# Nanobody against an Alteromonas antitoxin domain protein

The target was the antitoxin Xre/MbcA/ParS-like toxin-binding domain-containing protein from Alteromonas, possibly a single domain of it.

Target sequence: MTNAELVELLGISVSTLSRRANAGKLGVGESEKVVRLVQMINAGITLFDGNKEKAMSWLKSPSRGLNGIQPITMISTYAGTSEVLAFIGRLEHGVYC

Starting nanobody, numbered sequentially along the chain: DVQLVESGGGLVHPGGSLRLSCAASGRTSSLNNVGWFRQAPGKDREFVAAINLLIDRTYYADSVQGRFTISRDNDKNSVYLQMNSLKPEDTAVYYCAASNIIGKRLLLEDVNYWGRGTQVTVSS

Structure prediction before any mutation:
Amino acid sequence: MTNAELVELLGISVSTLSRRANAGKLGVGESEKVVRLVQMINAGITLFDGNKEKAMSWLKSPSRGLNGIQPITMISTYAGTSEVLAFIGRLEHGVYC
Amino acid sequence: DVQLVESGGGLVHPGGSLRLSCAASGRTSSLNNVGWFRQAPGKDREFVAAINLLIDRTYYADSVQGRFTISRDNDKNSVYLQMNSLKPEDTAVYYCAASNIIGKRLLLEDVNYWGRGTQVTVSS
Repeated sequence: MTNAELVELLGISVSTLSRRANAGKLGVGESEKVVRLVQMINAGITLFDGNKEKAMSWLKSPSRGLNGIQPITMISTYAGTSEVLAFIGRLEHGVYC
Repeated sequence: DVQLVESGGGLVHPGGSLRLSCAASGRTSSLNNVGWFRQAPGKDREFVAAINLLIDRTYYADSVQGRFTISRDNDKNSVYLQMNSLKPEDTAVYYCAASNIIGKRLLLEDVNYWGRGTQVTVSS
């Protein structure tokens, strides 16, 4: 994921993110979003057997299994992130729909 | 409910190519996986390739990896299997298969719908 994509998803500038990370000064909300983003990206990479490009493409595209919503945009809430991770879990483990 | 119709089988020489088609009709919106199994005389039906329609991810048996390519055409509700570098051991009846199961792998026991099959013969 590019720094520009991080800025758009997190709502802060690249230089601000870099300064706050270096100083250990990310706010609670910013830190929680970063954690959710990392969790979702890692789950997506695993789903695509380590192919980061395919994983990111899927995360940024509307998904039939998520009612046409782009998975990456669901990091805005804990509930949205949990829904994406659960869907990935169903894909990994093969359950009836 | 769901009907699957295969086409494109035939006789080819070793090293040749064939493209199989599977046309789906009926309640196709419930399908999550579509793919191909094959059965050689005296052997069990075995997995060949599948595409997961929820994430557009393809899966292949080790024996066909790099030689076969599965693809789909959403407008025609069709799935294709391009078979290149064919070998005599690829000789079999090829069946289109579909499942409403979400998972990454299409297991034989998870198939809900089968086509009638199309014969592929690779012979000198």

All structures and outcomes here were predicted by computation, and none was verified by experiment.

## CDR1 and CDR3 near the target's Arg64 and C-terminus

Leu31→Ile, in the binder's CDR1, was predicted to be tolerated, with no real change from the starting design, which remained the baseline. Both residues hydrogen bonded to the target's Arg64 through their backbone, so side-chain shape probably mattered little. A similar bond from the binder's Ser29 disappeared at no evident cost.

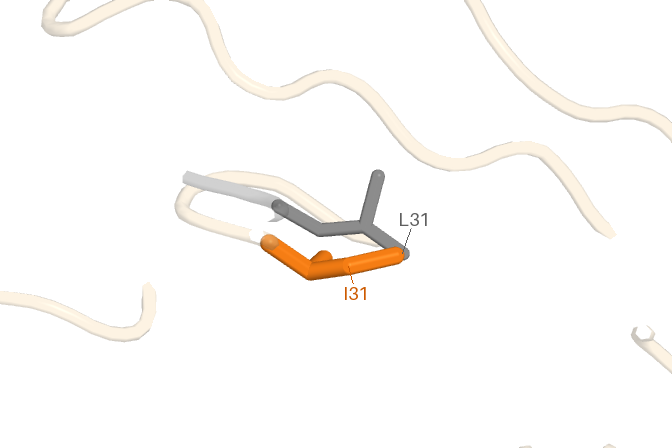
Leu31→Ile, with the old side chain gray and the new one orange; target residues, blue in these close-ups, are too distant to appear here. Only one of the repeated predictions is pictured each time, with dashes for its possible hydrogen bonds; the description keeps to bonds found in a majority of the models.

Ile102→Gln, in CDR3, left predicted affinity about level and was not kept. Isoleucine lay against the target's Arg90, Leu91 and Cys97 and formed a main-chain hydrogen bond with Val95. Glutamine preserved that bond and the Cys97 contact, and hydrogen bonded to Arg90. The new polar contact may have offset the loss of packing against Leu91, which the binder's Ile55 also stopped touching.

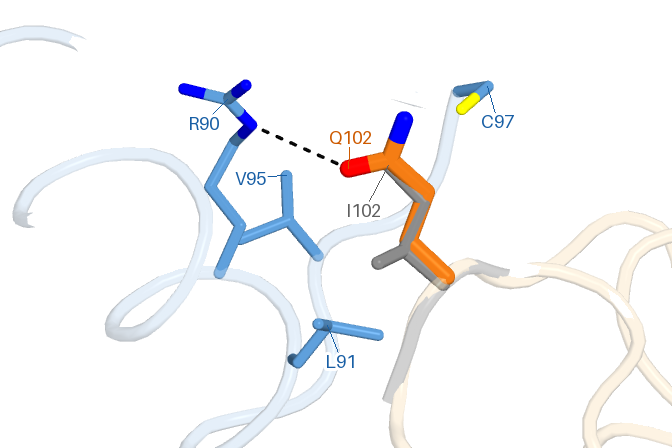
Ile102→Gln with target residues Arg90, Leu91, Val95 and Cys97.

The Leu31→Arg mutant was computed to be neutral, and the baseline stood. The backbone bond to the target's Arg64 survived even with a long, charged side chain, again suggesting that this position contributed through its main chain.

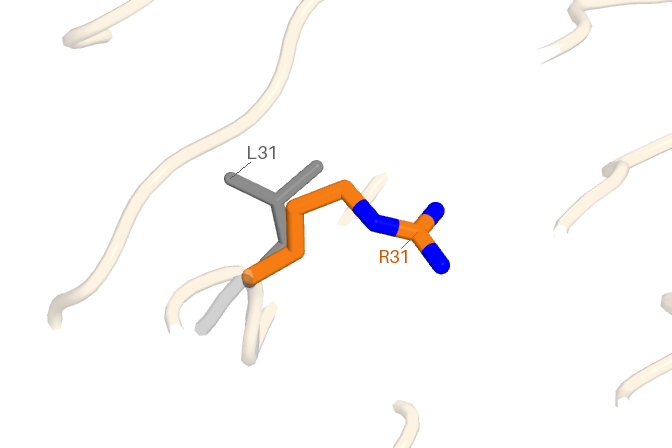
Leu31→Arg, with no target residue near enough to be drawn.

Ile102→Pro was predicted to be damaging and was discarded. The mutant could not be placed reliably on the target, so its contacts were unknown. Proline has no amide hydrogen and restricts the backbone, which could have disrupted the pairing with the target's Val95 that isoleucine and glutamine both maintained.

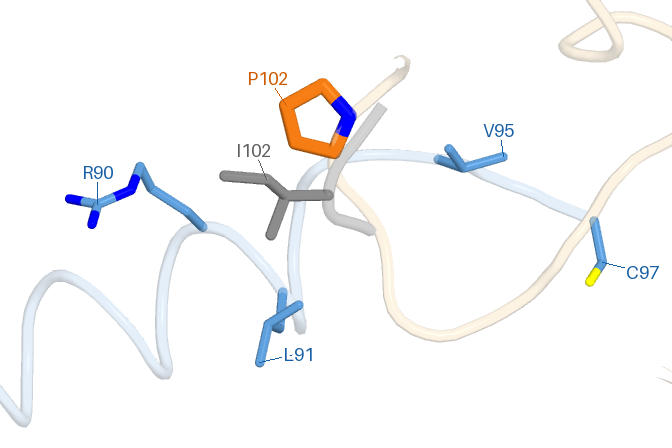
Ile102→Pro with target residues Arg90, Leu91, Val95 and Cys97.

Gly103→Arg, in CDR3, gave a predicted gain and became the baseline. Glycine had only grazed the target's Arg90, Leu91, Gly94 and Val95. Arginine rested against Gly94 and hydrogen bonded to the backbone of His93, at the end of a helix. Exposed carbonyls at a helix's C-terminal end suit a positively charged donor, which may explain the gain, even though the binder's Ile55 lost contact with the target's Leu91.

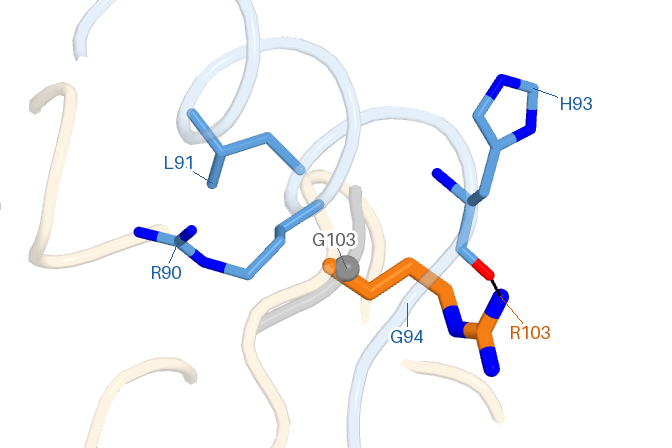
Gly103→Arg with target residues Arg90, Leu91, His93 and Gly94.

With Asn32→Trp, in CDR1, the binder was predicted to bind more weakly, and the replacement was dropped. Asparagine had hydrogen bonded to the target's Arg64, whereas the mutant had no dependable modelled position. The indole ring may have been too bulky for a place held by a small polar group.

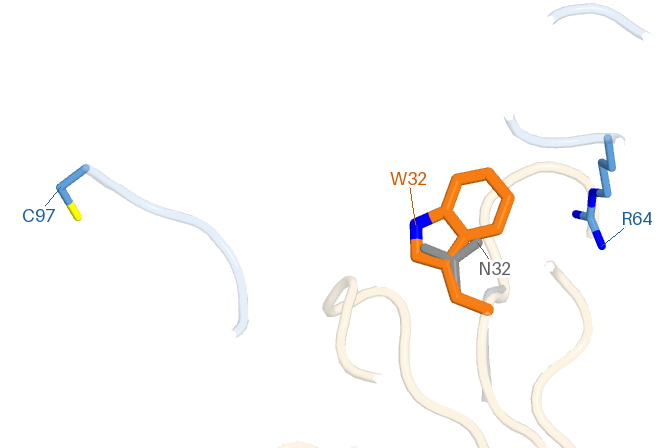
Asn32→Trp with target residues Arg64 and Cys97.

Asn32→Glu was computed to be unfavorable and was not retained. Glutamate turned the hydrogen bond with the target's Arg64 into a salt bridge, and the binder's Ile55 gained contacts with the target's Phe87 and Leu91. These contacts did not explain the loss. One possibility is that the longer side chain fitted poorly, or that shedding water from its charge cost more than the bridge returned.

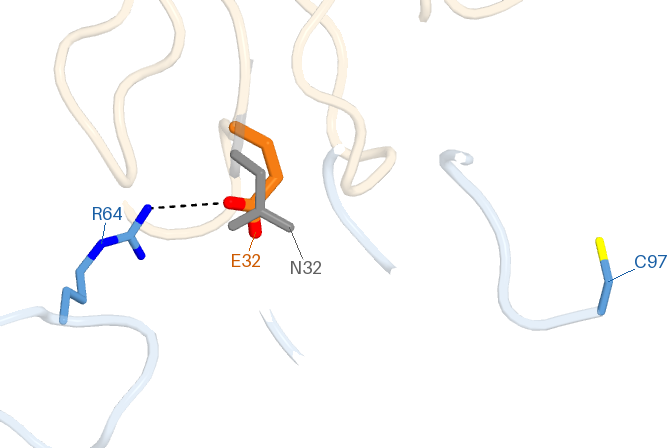
Asn32→Glu with target residues Arg64 and Cys97.

Asn100→Asp, in CDR3, made no appreciable difference to predicted affinity, so the baseline stayed. Asparagine had only brushed the target's Cys97, and aspartate found no lasting partner, leaving little to gain or lose.

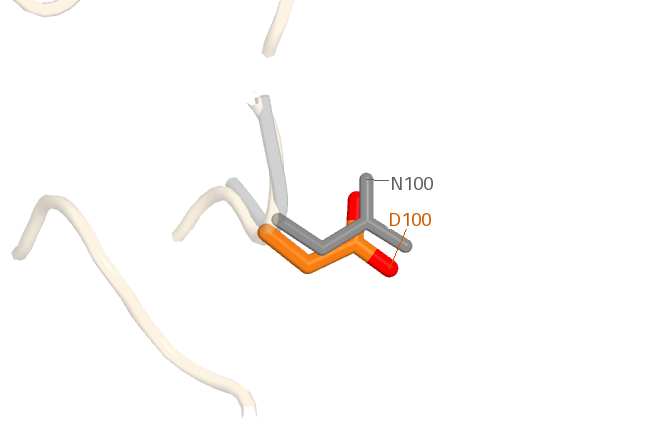
Asn100→Asp, with no target residue within drawing range.

## CDR2 and CDR3 near the target's helices and terminal loop

Ile55→Gln, in CDR2, brought a predicted loss and was set aside. Isoleucine nestled against the target's Leu47, Phe48 and Trp58, a hydrophobic patch on its helices. Glutamine still reached Leu47 and Phe48 but lost Trp58, and a new backbone hydrogen bond from the binder's Leu54 to that tryptophan did not make up for it. A polar amide was probably a poor match for this nonpolar surface.

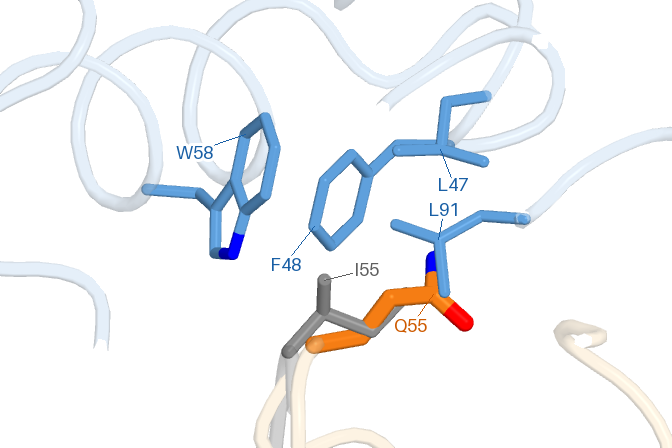
Ile55→Gln with target residues Leu47, Phe48, Trp58 and Leu91.

Ile101→Val, in CDR3, was predicted to be advantageous and joined Arg103 in the baseline. Valine lay against the target's Tyr96 just as isoleucine had, and the binder's Asp110 now hydrogen bonded to the same tyrosine. Removing a methyl group may have let the ring settle within reach of the aspartate while keeping its hydrophobic support.

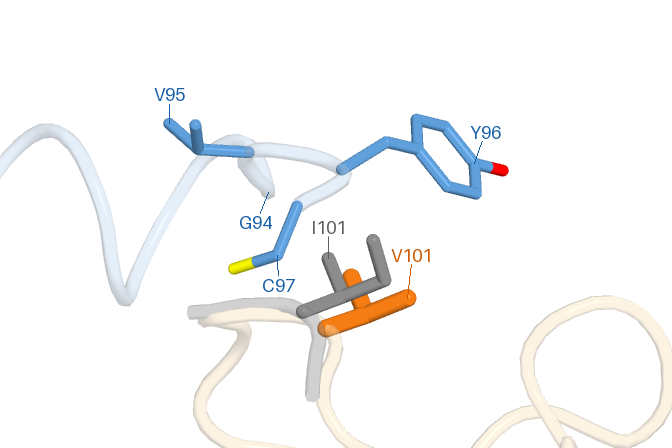
Ile101→Val with target residues Gly94, Val95, Tyr96 and Cys97.

Arg105→Pro, also in CDR3, produced a large predicted loss and was rejected. Arginine formed a salt bridge with the target's Asp49 in the baseline, while proline merely skimmed Leu91. The binder's Val101 also came away from the target's Tyr96, and Ile102 lost both its Leu91 contact and its main-chain bond to Val95, although Lys104 gained a bond to the backbone of the target's Leu47. Such widespread changes suggested that proline reshaped the loop as well as removing a charge.

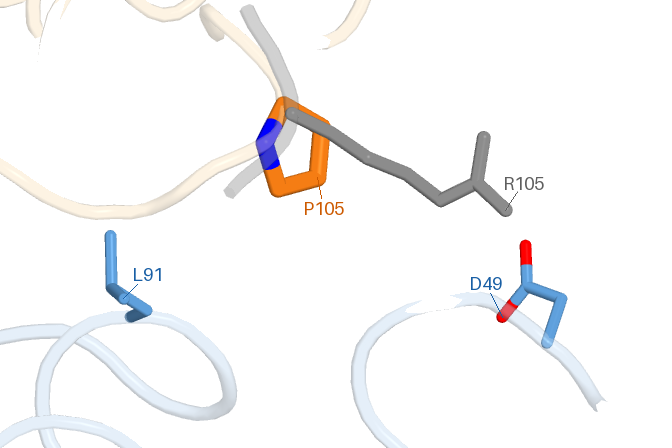
Arg105→Pro with target residues Asp49 and Leu91.

Predicted affinity was far lower with Ile55→Trp, which was not carried forward. Isoleucine's fit against the target's Leu47, Phe48 and Trp58 gave way to a complex too uncertain to interpret. Tryptophan is hydrophobic but much larger, so crowding was a likely cause. Together with the glutamine mutant, this suggested that the site needed a side chain both nonpolar and moderate in size.

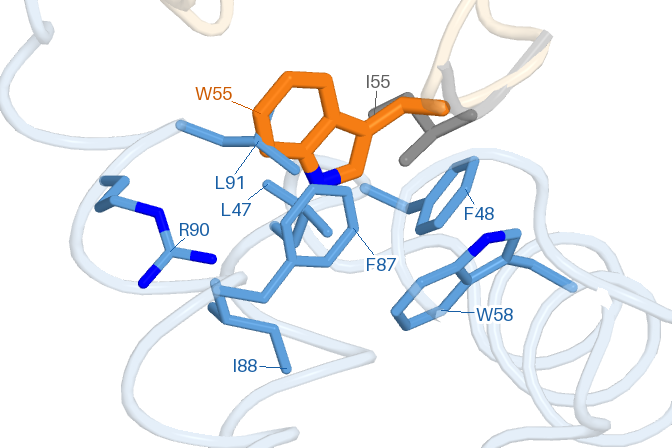
Ile55→Trp, overlaid on the earlier design's pose, with target residues including Leu47, Phe48, Trp58, Phe87 and Leu91.

The Arg57→Asn mutant, in CDR2, was predicted to bind more tightly and became the baseline. Arginine had touched the target's Phe48 and formed a salt bridge with Asp49. Asparagine kept the Phe48 contact, gave up the bridge and hydrogen bonded to the target's Lys54. Meanwhile the binder's Lys104 gained bonds to the backbone of the target's Thr46 and Leu47. The bridge may have been dispensable because CDR3 already paired with Asp49, and a short neutral amide probably sat more comfortably than a positive charge beside Lys54.

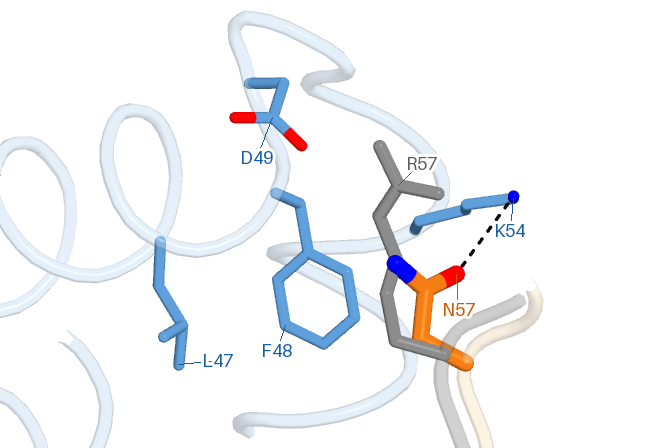
Arg57→Asn with target residues Leu47, Phe48, Asp49 and Lys54.

Ile102→Pro, now made on this baseline, was computed to be unfavorable and was again dropped. This time the contacts could be read: proline touched the target's Val95 but lacked the main-chain bond to it and the packing against Arg90, Leu91 and Cys97. The binder's Asn32 and Asp110 also lost their bonds to the target's Arg64 and Tyr96, respectively. This supported the idea that backbone pairing at position 102 helped to seat the binder.

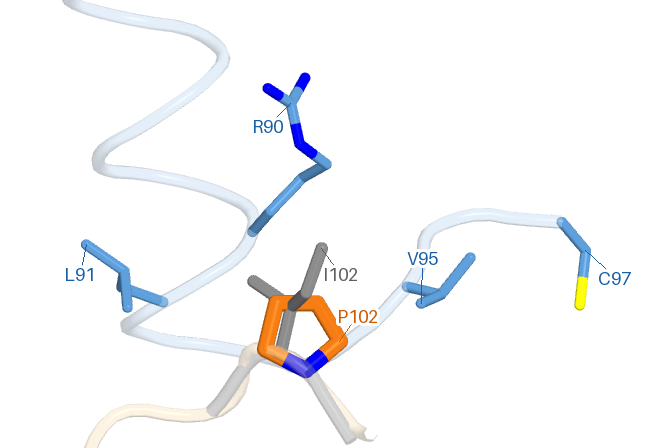
Ile102→Pro with target residues Arg90, Leu91, Val95 and Cys97.

Arg103→Glu lowered predicted affinity, so arginine stayed. Glutamate still lay against the target's Gly94 but hydrogen bonded to that residue's backbone instead of the backbone of His93. Bonds from the binder's Ser29, Ile102 and Asp110 to the target's Arg64, Val95 and Tyr96, respectively, were lost. A negative charge probably suited neither the helix end nor the target's nearby Glu92, consistent with arginine's predicted advantage over glycine.

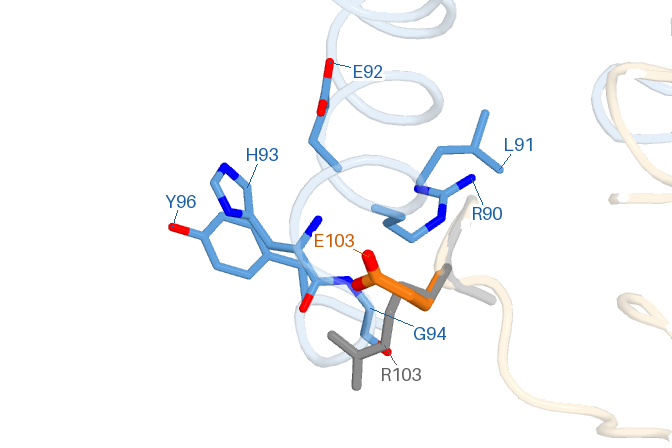
Arg103→Glu with target residues including Glu92, His93, Gly94 and Tyr96.

## The CDR loops around the target's Arg64, Tyr96 and Lys54

Ser30→Glu, in CDR1, was predicted to be tolerated without benefit and was not adopted. Serine and glutamate each made only glancing contact with the target's Arg64. Having an opposite charge nearby was evidently not enough to create a salt bridge.

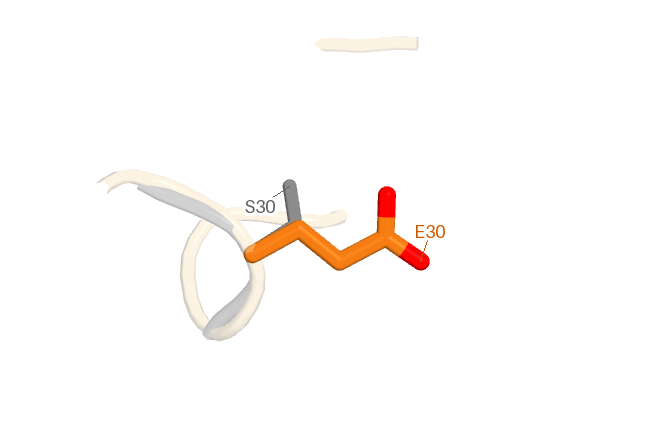
Ser30→Glu, with no target residue close enough to show.

Predicted affinity was essentially unchanged by Ser30→Asn, and the baseline held. Asparagine, like serine, stayed at the fringe of the target's Arg64, suggesting that this side chain had little part in the interface.

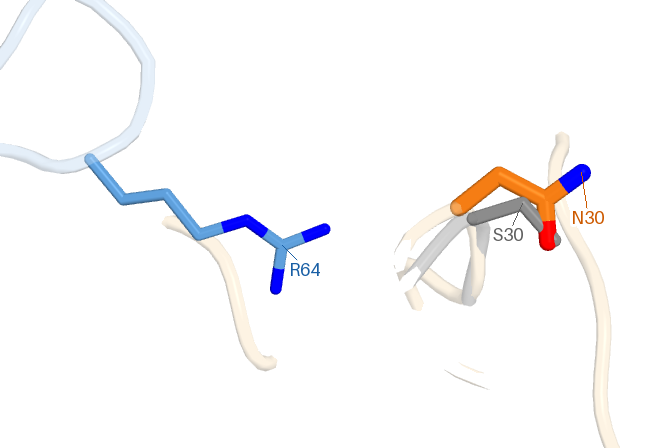
Ser30→Asn with target residue Arg64.

Asp110→Arg, in CDR3, was predicted to be damaging and was discarded. Aspartate had hydrogen bonded to the target's Tyr96, while arginine made no persistent contact with the target. The binder's Val101 lost Tyr96 too, and Ile102 and Ser29 lost their backbone bonds to the target's Val95 and Arg64, respectively. A short carboxylate is a good acceptor for a tyrosine hydroxyl, and it may have steadied the target's terminal loop in a way that a long positive side chain could not.

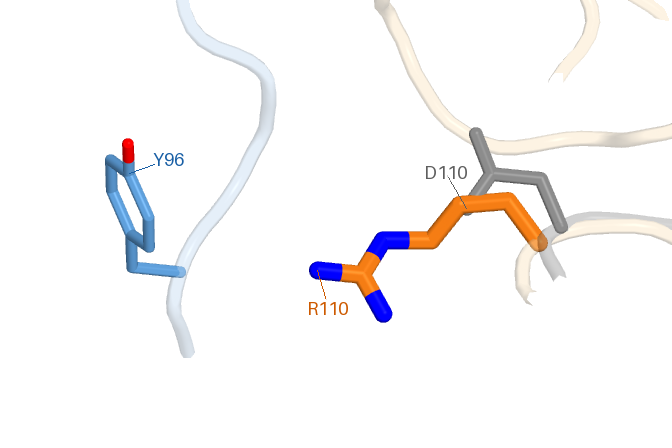
Asp110→Arg with target residue Tyr96.

Thr58→Ile, in CDR2, was computed to be neither favorable nor unfavorable and was left out. The binder's threonine had scarcely reached the target's Lys54, and isoleucine had no stable partner, so the added hydrophobic surface apparently went unused.

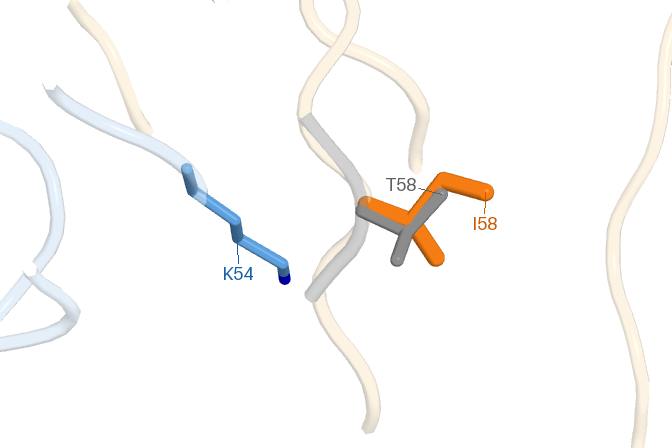
Thr58→Ile with target residue Lys54.

## The whole interface

The best design carried Arg57→Asn, Ile101→Val and Gly103→Arg. It was predicted to bind far more tightly than the starting nanobody, and its interface was modelled with confidence.

Final sequence: DVQLVESGGGLVHPGGSLRLSCAASGRTSSLNNVGWFRQAPGKDREFVAAINLLIDNTYYADSVQGRFTISRDNDKNSVYLQMNSLKPEDTAVYYCAASNVIRKRLLLEDVNYWGRGTQVTVSS

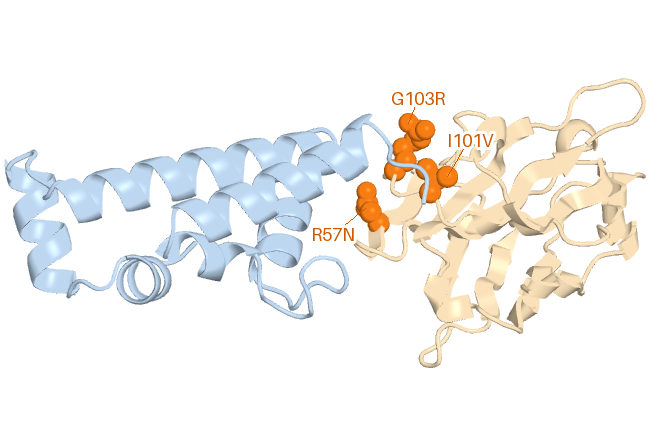
The final complex, with the target pale blue, the binder pale orange and the side chains that differ from the start as orange spheres.

Against the target's helices, the predictions favored a nonpolar, medium-sized residue at binder position 55, where isoleucine met Leu47, Phe48 and Trp58. The binder's Leu54, which was never replaced, covered the target's Arg64, Phe87 and Leu91. At binder position 57, a neutral amide reaching the target's Lys54 was preferred to arginine.

Along the target's C-terminal end, the predictions favored a small hydrophobic residue at binder position 101 and an acceptor such as aspartate at 110, both engaging Tyr96. Position 102 accepted isoleucine or glutamine, each able to pair its backbone with the target's Val95. Positive side chains suited the next stretch of the binder: Arg103 at the target's His93 and Gly94, the unvaried Lys104 bridging Asp49 and Glu92, and Arg105 at Asp49.

In CDR1, asparagine was the preferred residue tried at position 32 for the target's Arg64, while Ser29 and Leu31 bonded through their backbones. The replacements tried at binder positions 30, 31, 58 and 100 made little difference. The predictions argued against proline at 102 or 105, tryptophan at 32 or 55, glutamine at 55 and charge reversal at 103 or 110. They also disfavored glutamate at 32, even though it formed a salt bridge.